# Redesigning an antibody Fv against a response regulator

The target was a response regulator transcription factor from Pseudomonadota.

Target sequence: LTEREHDVLLRVAKGYTLPEIAVQLGLSRQTISDYVKNIYRKLNVSSRAEAALEAQRLGLFRSAASSAAMAR

Starting Fv, numbered sequentially along each chain: VH: QVQLVQSGAEVKKPGSSVKVSCKASGYTSTDKEIHWVRQAPGQGLEWMGWIDIDEGVFQYNEKFKGRVTITADKSTSTAYMELSSLRSEDTAVYYCARFTKDRSYWGQGTTVTVSS VL: DIQMTQSPSSLSASVGDRVTITCKASQNIGKYLAWYQQKPGKAPKSLISSATSLDSGVPSRFSGSGSGTDFTLTISSLQPEDFATYFCQQSFREPSTFGQGTKVEIK

Folding the sequences together gives this model.
């Protein structure tokens, strides 16, 4: 996954909606929708729940915790 | 069929506010965003912000922060744009629009004139 | 903010001419570019979405090309009804921004 796809996936896995992710990342809703589609294709998943489980299996949630610690 | 119908023209004094409405109909289930774009006489187009009518999530162009408020009423599928502390340079046609992957839909425009 | 720069600012052409309008983005915007036609007193009309996709009901003489930072709108054989101003718009990053416009005048 690219860095942008990783950022989007983490927010999808946390339960944010596409409009919310667009605001958080400063990208258009259209751009976020395309990222989600590409992420699902690359991970071979078809739902938010499957994407979140795959992100956890790949250890991607650890980056979100590290980012929060660094912002302190 | 997607349609965007806006409220009528307004004449305002400097320092006052204007609130323009945009009623959306016929939109698809996948895109509920209403964008606001204005165009001063003889000028280009300037994006002001958007709101998702269903979720109420919104974003403003920083140029207008502090003066613009974009809201929605989900029950009537209507978005509103309010611009406060009006100046003569705010004289423009204000459009609501929907930008989808396949095409864009525009309201008919609302002329706002700010004069003494 | 991503600046969108159109060239030329205006042009005059004859019916039947091939017309080319360019749009340059200050940053890579991928394919997230749209082209609009606007006639005096009217709302903009969608022509091209996603840089290259011709919108429904738009004549096939209109085409879009490019990706990244350099984009082109082409009118292969200019018609009298094509007198208008043309704008590009990026929808990759917010705030969404428009080119300053290209006025096409028919001789």
């Amino acid at each position: 996954l690219t860095e942008r796809e990783h950022d989007v996936l983490l927010r999808v896995a946390k339960g944010y909606t596409l409009p919310e992710i667009a605001v958080q990342l400063g990208l258009s809703r259209q751009t976020i929708s395309d990222y989600v589609k590409n992420i699902y294709r690359k991970l071979n998943v078809s739902s938010r729940a499957e994407a979140a489980l795959e992100a956890q299996r790949l250890g991607l949630f650890r980056s979100a915790a590290s980012s929060a610690a660094m912002a302190r | 069929q997607v349609q965007l119908v806006q409220s009528g023209a307004e004449v305002k004094k400097p320092g006052s506010s204007v609130k323009v409405s945009c009623k959306a109909s016929g939109y698809t289930s996948t895109d509920k965003e209403i964008h606001w774009v204005r165009q001063a006489p003889g000028q280009g187009l300037e994006w002001m912000g958007w709101i998702d009518i269903d979720e109420g999530v919104f974003q403003y162009n920083e140029k207008f922060k502090g003066r613009v408020t974009i809201t929605a009423d989900k029950s009537t599928s209507t978005a509103y744009m309010e611009l406060s502390s009006l100046r003569s340079e705010d004289t423009a046609v204000y459009y609501c629009a929907r930008f989808t992957k396949d095409r864009s839909y525009w309201g008919q425009g609302t002329t706002v004139t700010v004069s003494s | 903010d991503i600046q969108m720069t159109q060239s030329p600012s205006s042009l005059s052409a004859s019916v039947g001419d091939r017309v080319t309008i360019t749009c340059k983005a200050s940053q890579n915007i991928g394919k997230y570019l749209a082209w609009y036609q606007q006639k005096p007193g009217k709302a903009p009309k969608s022509l091209i979405s996603s840089a290259t996709s011709l919108d429904s009901g738009v004549p096939s003489r209109f085409s879009g090309s490019g990706s990244g930072t350099d984009f082109t709108l082409t009118i292969s054989s200019l018609q009298p009804e094509d007198f208008a101003t043309y704008f590009c718009q990026q929808s990759f990053r917010e705030p969404s921004t428009f080119g300053q416009g290209t006025k096409v005048e028919i001789k």

Every structure and outcome here was predicted by computation, and nothing was measured.

## 1. Light F92H

Light F92H ranked level with the starting design, which remained the working design. In CDR-L3, histidine gave up phenylalanine's packing against target Leu27 but added a hydrogen bond to target Thr31. The backbone bonds to target Ser28 and Thr31 survived, so the exchange may simply have balanced out.

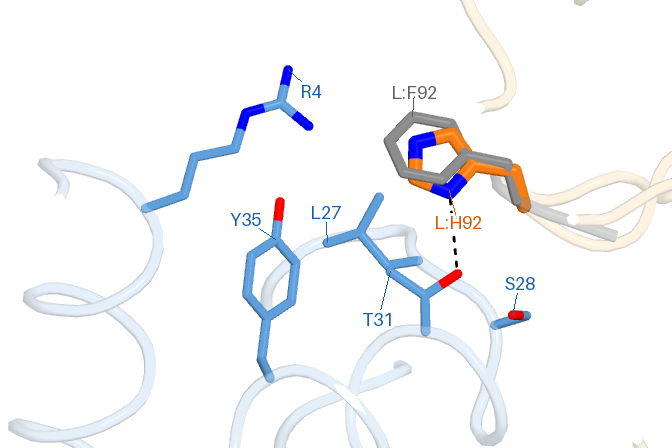
Light F92H beside target Leu27, Ser28 and Thr31, with the old side chain gray, the new one orange and target residues blue. Dashes in these pictures mark polar contacts in a single prediction; some don't hold up in repeat predictions, and the text doesn't count them.

## 2. Light E94S

Light E94S ranked higher and was carried forward. Serine kept the main-chain hydrogen bond to target Gly26, though it lost glutamate's contact with target Leu27. The glutamate had no salt bridge to the target, so removing its charge from beside a leucine plausibly lowered the cost of shedding water.

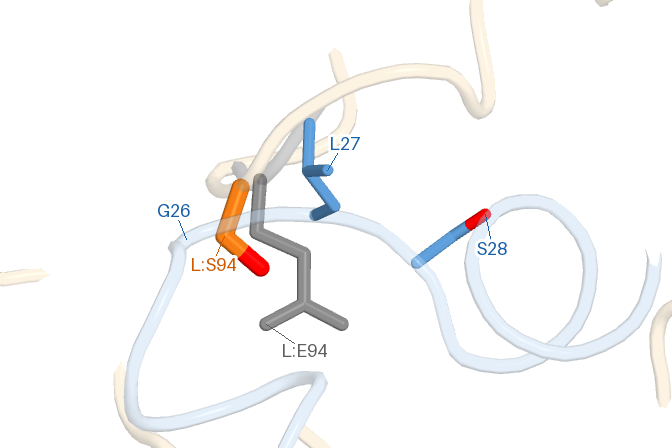
Light E94S near target Gly26, Leu27 and Ser28.

## 3. Light F92Y

Light F92Y made no real difference to the ranking and was set aside. Like phenylalanine, tyrosine lay against target Leu27 and Thr31 and bonded through its backbone to target Ser28 and Thr31. Its hydroxyl found no partner on the target.

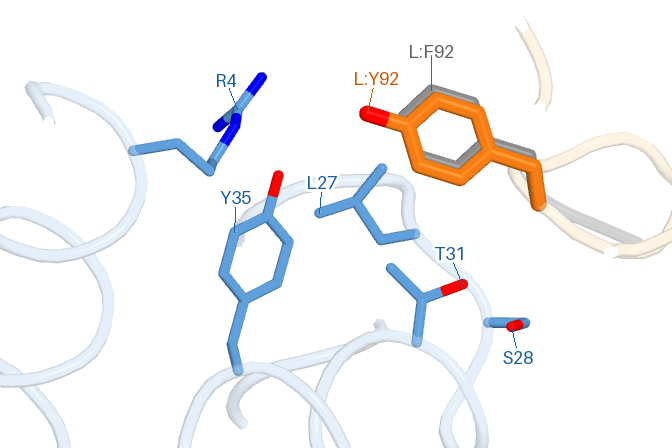
Light F92Y among target Leu27, Thr31 and Tyr35.

## 4. Light F92Y and R93Y

Together, light F92Y and R93Y came out ahead in the prediction and entered the working design. Light Tyr93 still covered target Leu27 but no longer put a positive charge near target Arg4. Light Tyr92 now also reached target Tyr35, both packing and hydrogen bonding. Light Ser91 gained a backbone bond to target Thr31, while heavy Gln59 eased away from target Val23.

Since F92Y alone had been neutral, the gain apparently required R93Y, whether through relieved repulsion, better seating of its neighbor, or both.

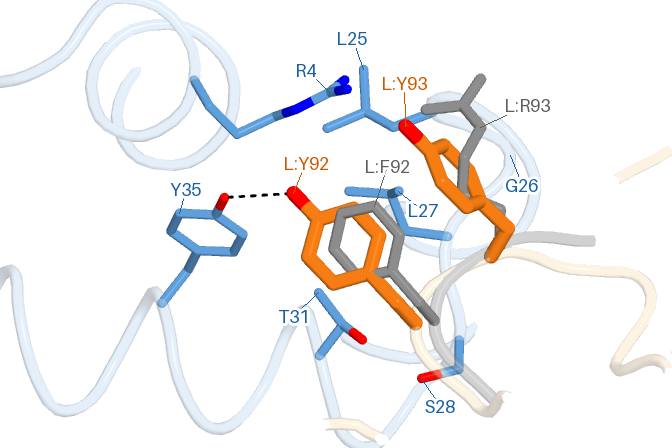
Light F92Y and R93Y with target Arg4, Leu27, Thr31 and Tyr35.

## 5. Heavy Q59N

Heavy Q59N roughly tied with the working design and was not kept. Both amides only grazed target Val23, so shortening this CDR-H2 side chain probably sacrificed little. Light Tyr92 also lost its packing against target Tyr35, without an evident penalty.

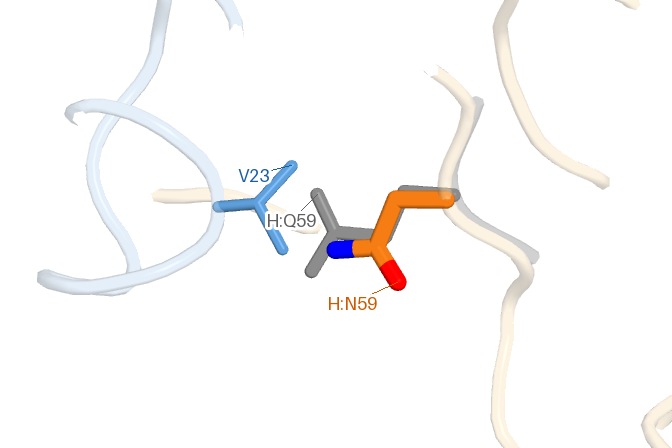
Heavy Q59N near target Val23.

## 6. Light S94F

With light S94F, the design ranked lower. The ring added packing against target Gly26, and heavy Glu33 gained a salt bridge to target Arg29. However, heavy Trp50 left target Val23, and heavy Lys101 lost both its contact with target Gln30 and its salt bridge to target Asp34. Accommodating the ring seemed to disturb the heavy chain's fit.

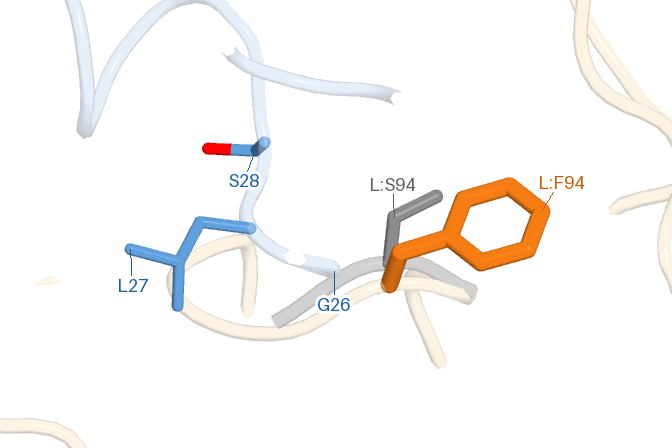
Light S94F beside target Gly26, Leu27 and Ser28.

## 7. Light Y92R

Light Y92R came out behind in the prediction. Arginine preserved the position's hydrogen bonds but lost the ring's packing against target Leu27, Thr31 and Tyr35, and brought a positive charge near target Arg4. Light Ser91 also lost its bond to target Thr31. Repulsion and poorer fit likely outweighed new contacts elsewhere with target Val23 and Gly26.

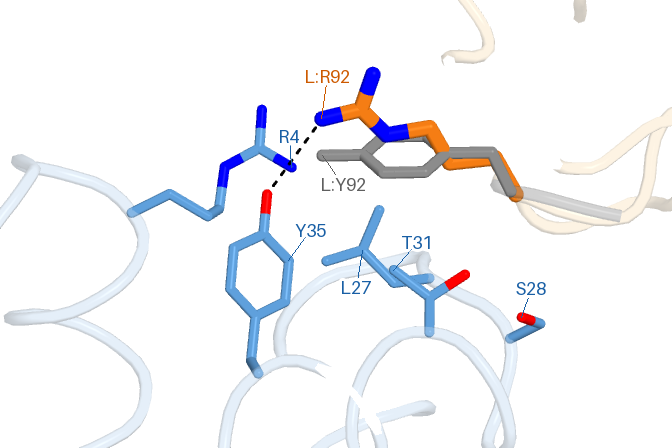
Light Y92R with target Arg4, Leu27, Thr31 and Tyr35.

## 8. Heavy F58Y

Heavy F58Y left the ranking essentially unchanged and was not adopted. Either ring merely brushed target Val23, presumably leaving the added hydroxyl little to do at the interface.

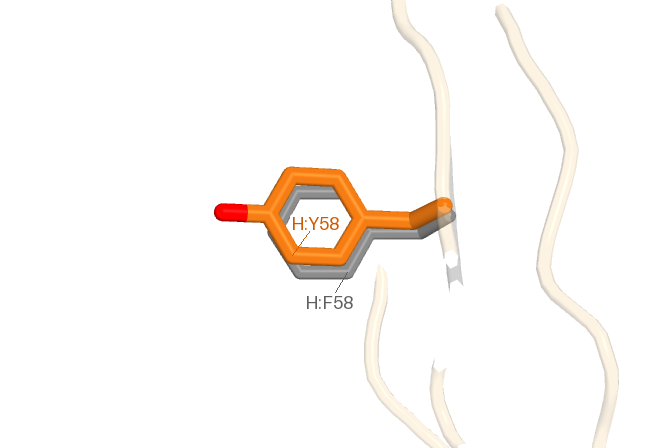
Heavy F58Y, with no target residue near enough to draw.

## 9. Light S91Q

The light S91Q variant ranked higher and became the working design. Serine had made backbone hydrogen bonds to target Ser28 and Thr31, and glutamine retained only the first. The contacts did not explain the gain.

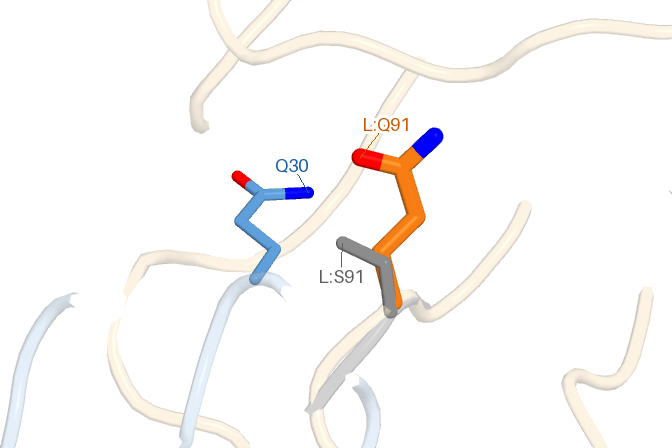
Light S91Q near target Gln30.

## 10. Heavy D52K and light S94D

Combining heavy D52K with light S94D put the design far behind. Heavy Asp52 had rested against target Pro19 and light Ser94 had bonded to target Gly26, but the variant could not be placed reliably, so its contacts were unknown. The charge reversal in CDR-H2, the return of an acid to CDR-L3, or both could have been responsible.

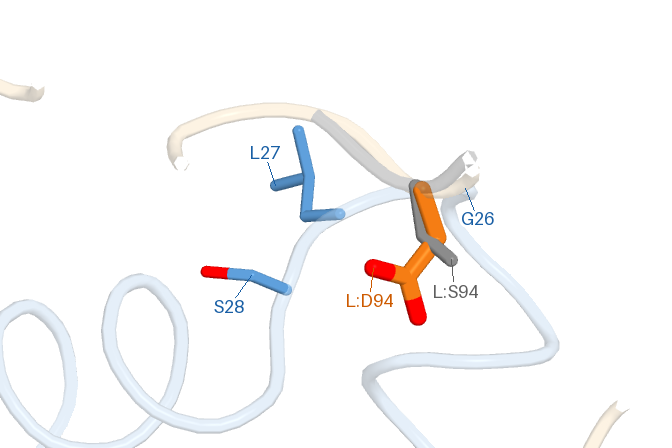
Light S94D with target Gly26, Leu27 and Ser28.

## 11. Light Y32I and Q91G

Light Y32I with Q91G ranked far lower. In CDR-L1, light Tyr32 had lain along the target helix at Gln30, Thr31 and Asp34, hydrogen bonding to the aspartate, which isoleucine scarcely reached. Light Gly91 kept the backbone bond to target Ser28. Losing the ring was the visible change, but glycine's flexibility may also have contributed.

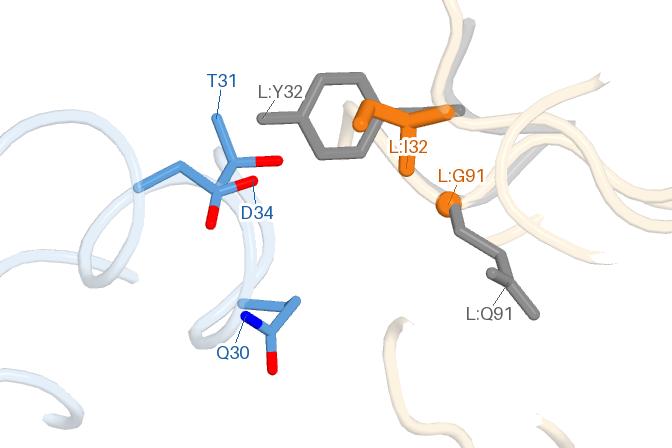
Light Y32I and Q91G beside target Gln30, Thr31 and Asp34.

## 12. Light Y32F and Y93N

The pairing of light Y32F and Y93N came out far behind in the prediction. The Fv docked differently: light Phe32 lay against target Pro19, Ala22, Ser28 and Arg29, and light Asn93 bonded to target Arg29. The former hydrogen bond to target Asp34 and ring contact with target Leu27 may both have helped set the orientation, but their roles could not be separated.

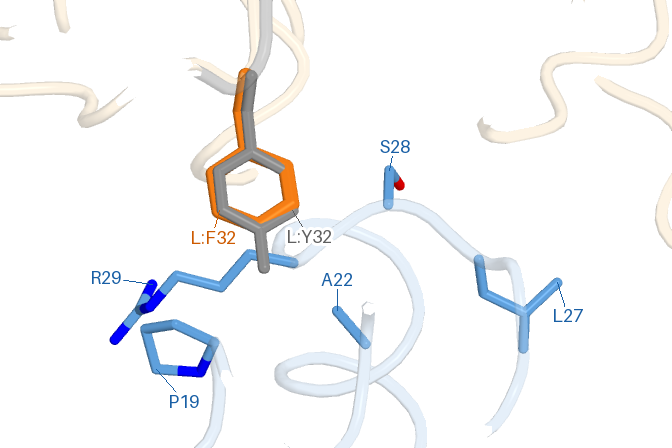
Light Y32F near target Pro19, Ala22, Ser28 and Arg29, with the old binder superposed on the new pose.

## 13. Heavy V57E and light S94T

Heavy V57E plus light S94T ranked much lower. Heavy Val57 had sat against target Pro19 and Glu20. Glutamate kept those contacts and reached target Val23, but placed acid beside acid. The Fv shifted and heavy Glu55 lost hold of target Thr17, while light Thr94 retained the bond to target Gly26. Repulsion was a plausible cause, though neither replacement was tested alone.

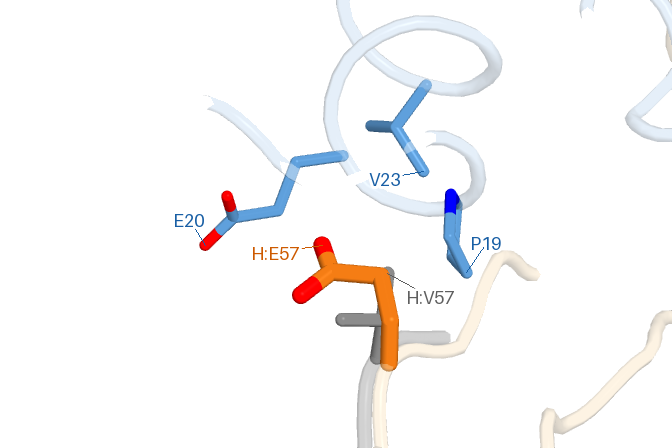
Heavy V57E beside target Pro19, Glu20 and Val23.

## 14. Heavy D52N and light Y93E

A variant carrying heavy D52N and light Y93E fell behind the working design. Heavy Asn52 still met target Pro19, light Glu93 still met target Leu27, and heavy Gln59 regained target Val23. Both replacements altered charge, but the contacts offered no clear reason for the decline.

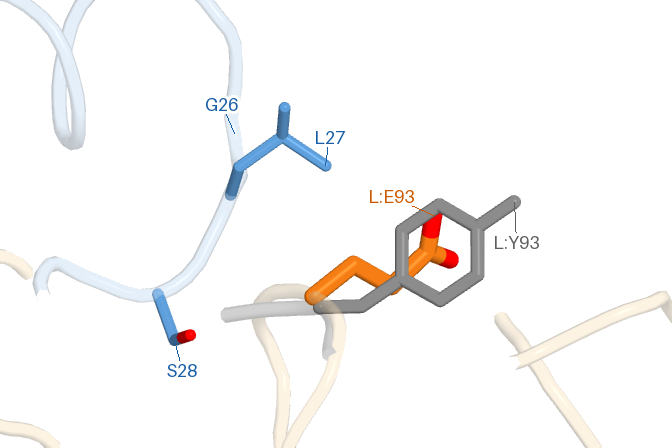
Light Y93E near target Gly26, Leu27 and Ser28.

## 15. Light S94Y

Light S94Y ranked lower. Tyrosine kept the bond to target Gly26, lay against target Leu27 and Ser28, and bonded to the backbone of target Arg29. Yet heavy Trp50 lost target Val23, just as with phenylalanine, again suggesting that a ring here gained local contacts at the expense of the wider fit.

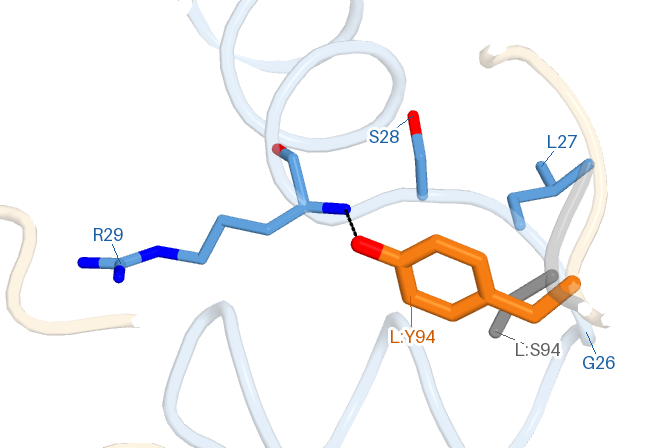
Light S94Y alongside target Gly26, Leu27, Ser28 and Arg29.

## 16. Light Y92M and S94I

Light Y92M with S94I finished about even, so the working design stood. Methionine retained packing against target Thr31 but lost the backbone bond to it, along with the contacts to target Leu27 and Tyr35. Heavy Gln59 regained target Val23. The main-chain bonds to target Gly26 and Ser28 persisted, which perhaps explained the tolerance.

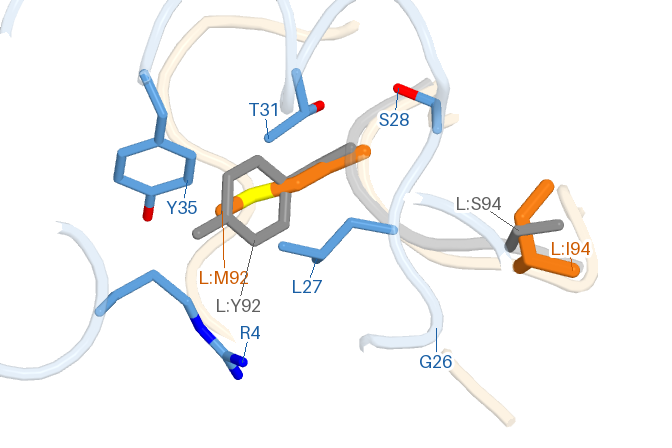
Light Y92M and S94I with target Gly26, Leu27, Ser28, Thr31 and Tyr35.

## 17. Heavy V57G and T100S

Heavy V57G and T100S together came out behind. Glycine surrendered valine's packing against target Pro19 and Glu20, while heavy Trp50 and Glu55 lost target Val23 and Thr17, respectively. In CDR-H3, heavy Thr100 had only skimmed target Gln30, and serine made no consistent contact. A loosened CDR-H2 seemed the likelier explanation, although the pairing left that unproven.

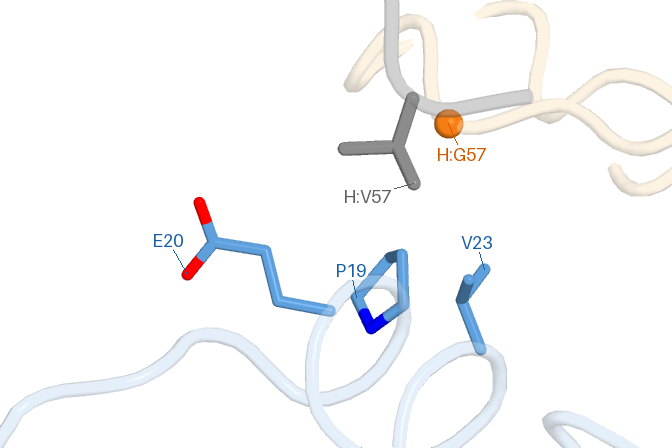
Heavy V57G near target Pro19, Glu20 and Val23.

## 18. Heavy E55D

Heavy E55D ranked below the working design. Aspartate kept the charge and the hydrogen bond to target Thr17, but no longer lay against target Thr17 and Pro19. Glutamate's extra methylene apparently supplied useful packing.

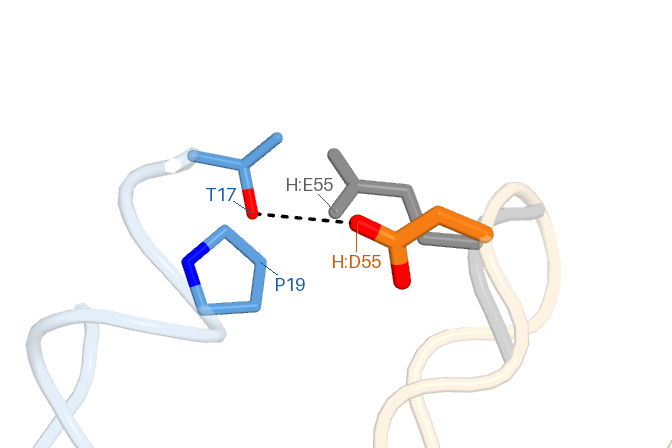
Heavy E55D beside target Thr17 and Pro19.

## The final design

The best design carried light S91Q, F92Y, R93Y and E94S, all in CDR-L3. It ranked far higher than the start and had a confidently predicted interface.

Final sequence: VH: QVQLVQSGAEVKKPGSSVKVSCKASGYTSTDKEIHWVRQAPGQGLEWMGWIDIDEGVFQYNEKFKGRVTITADKSTSTAYMELSSLRSEDTAVYYCARFTKDRSYWGQGTTVTVSS VL: DIQMTQSPSSLSASVGDRVTITCKASQNIGKYLAWYQQKPGKAPKSLISSATSLDSGVPSRFSGSGSGTDFTLTISSLQPEDFATYFCQQQYYSPSTFGQGTKVEIK

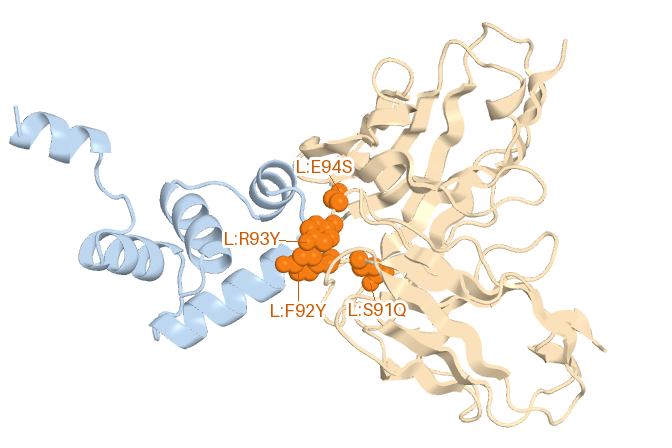
The final complex, with the target pale blue, the binder pale orange and side chains differing from the start as orange spheres.

## What this target wanted from a binder

The predictions favored a CDR-L3 with uncharged side chains at light 91 to 94 and a backbone bonded to target Gly26 and Ser28. Glutamine was preferred to serine at light 91, for unclear reasons. Tyrosines suited light 92 and 93, together covering target Leu27, Thr31 and Tyr35, although light 92 tolerated other residues that packed against target Thr31. Serine suited light 94, where aromatic rings ranked lower despite adding contacts.

The favored design also kept light Tyr32 and heavy Lys101 bonded to target Asp34, and heavy Glu33 against target Arg29. Around target Pro19 it used heavy Trp50 and Asp52, the full length of heavy Glu55, and the nonpolar heavy Val57. The predictions argued against positive charge near target Arg4 and against shortening heavy Glu55. Less certainly, because the replacements came in pairs, they disfavored an acid facing target Glu20, glycine at heavy 57, and giving up heavy Asp52, light Tyr32 or light Tyr93.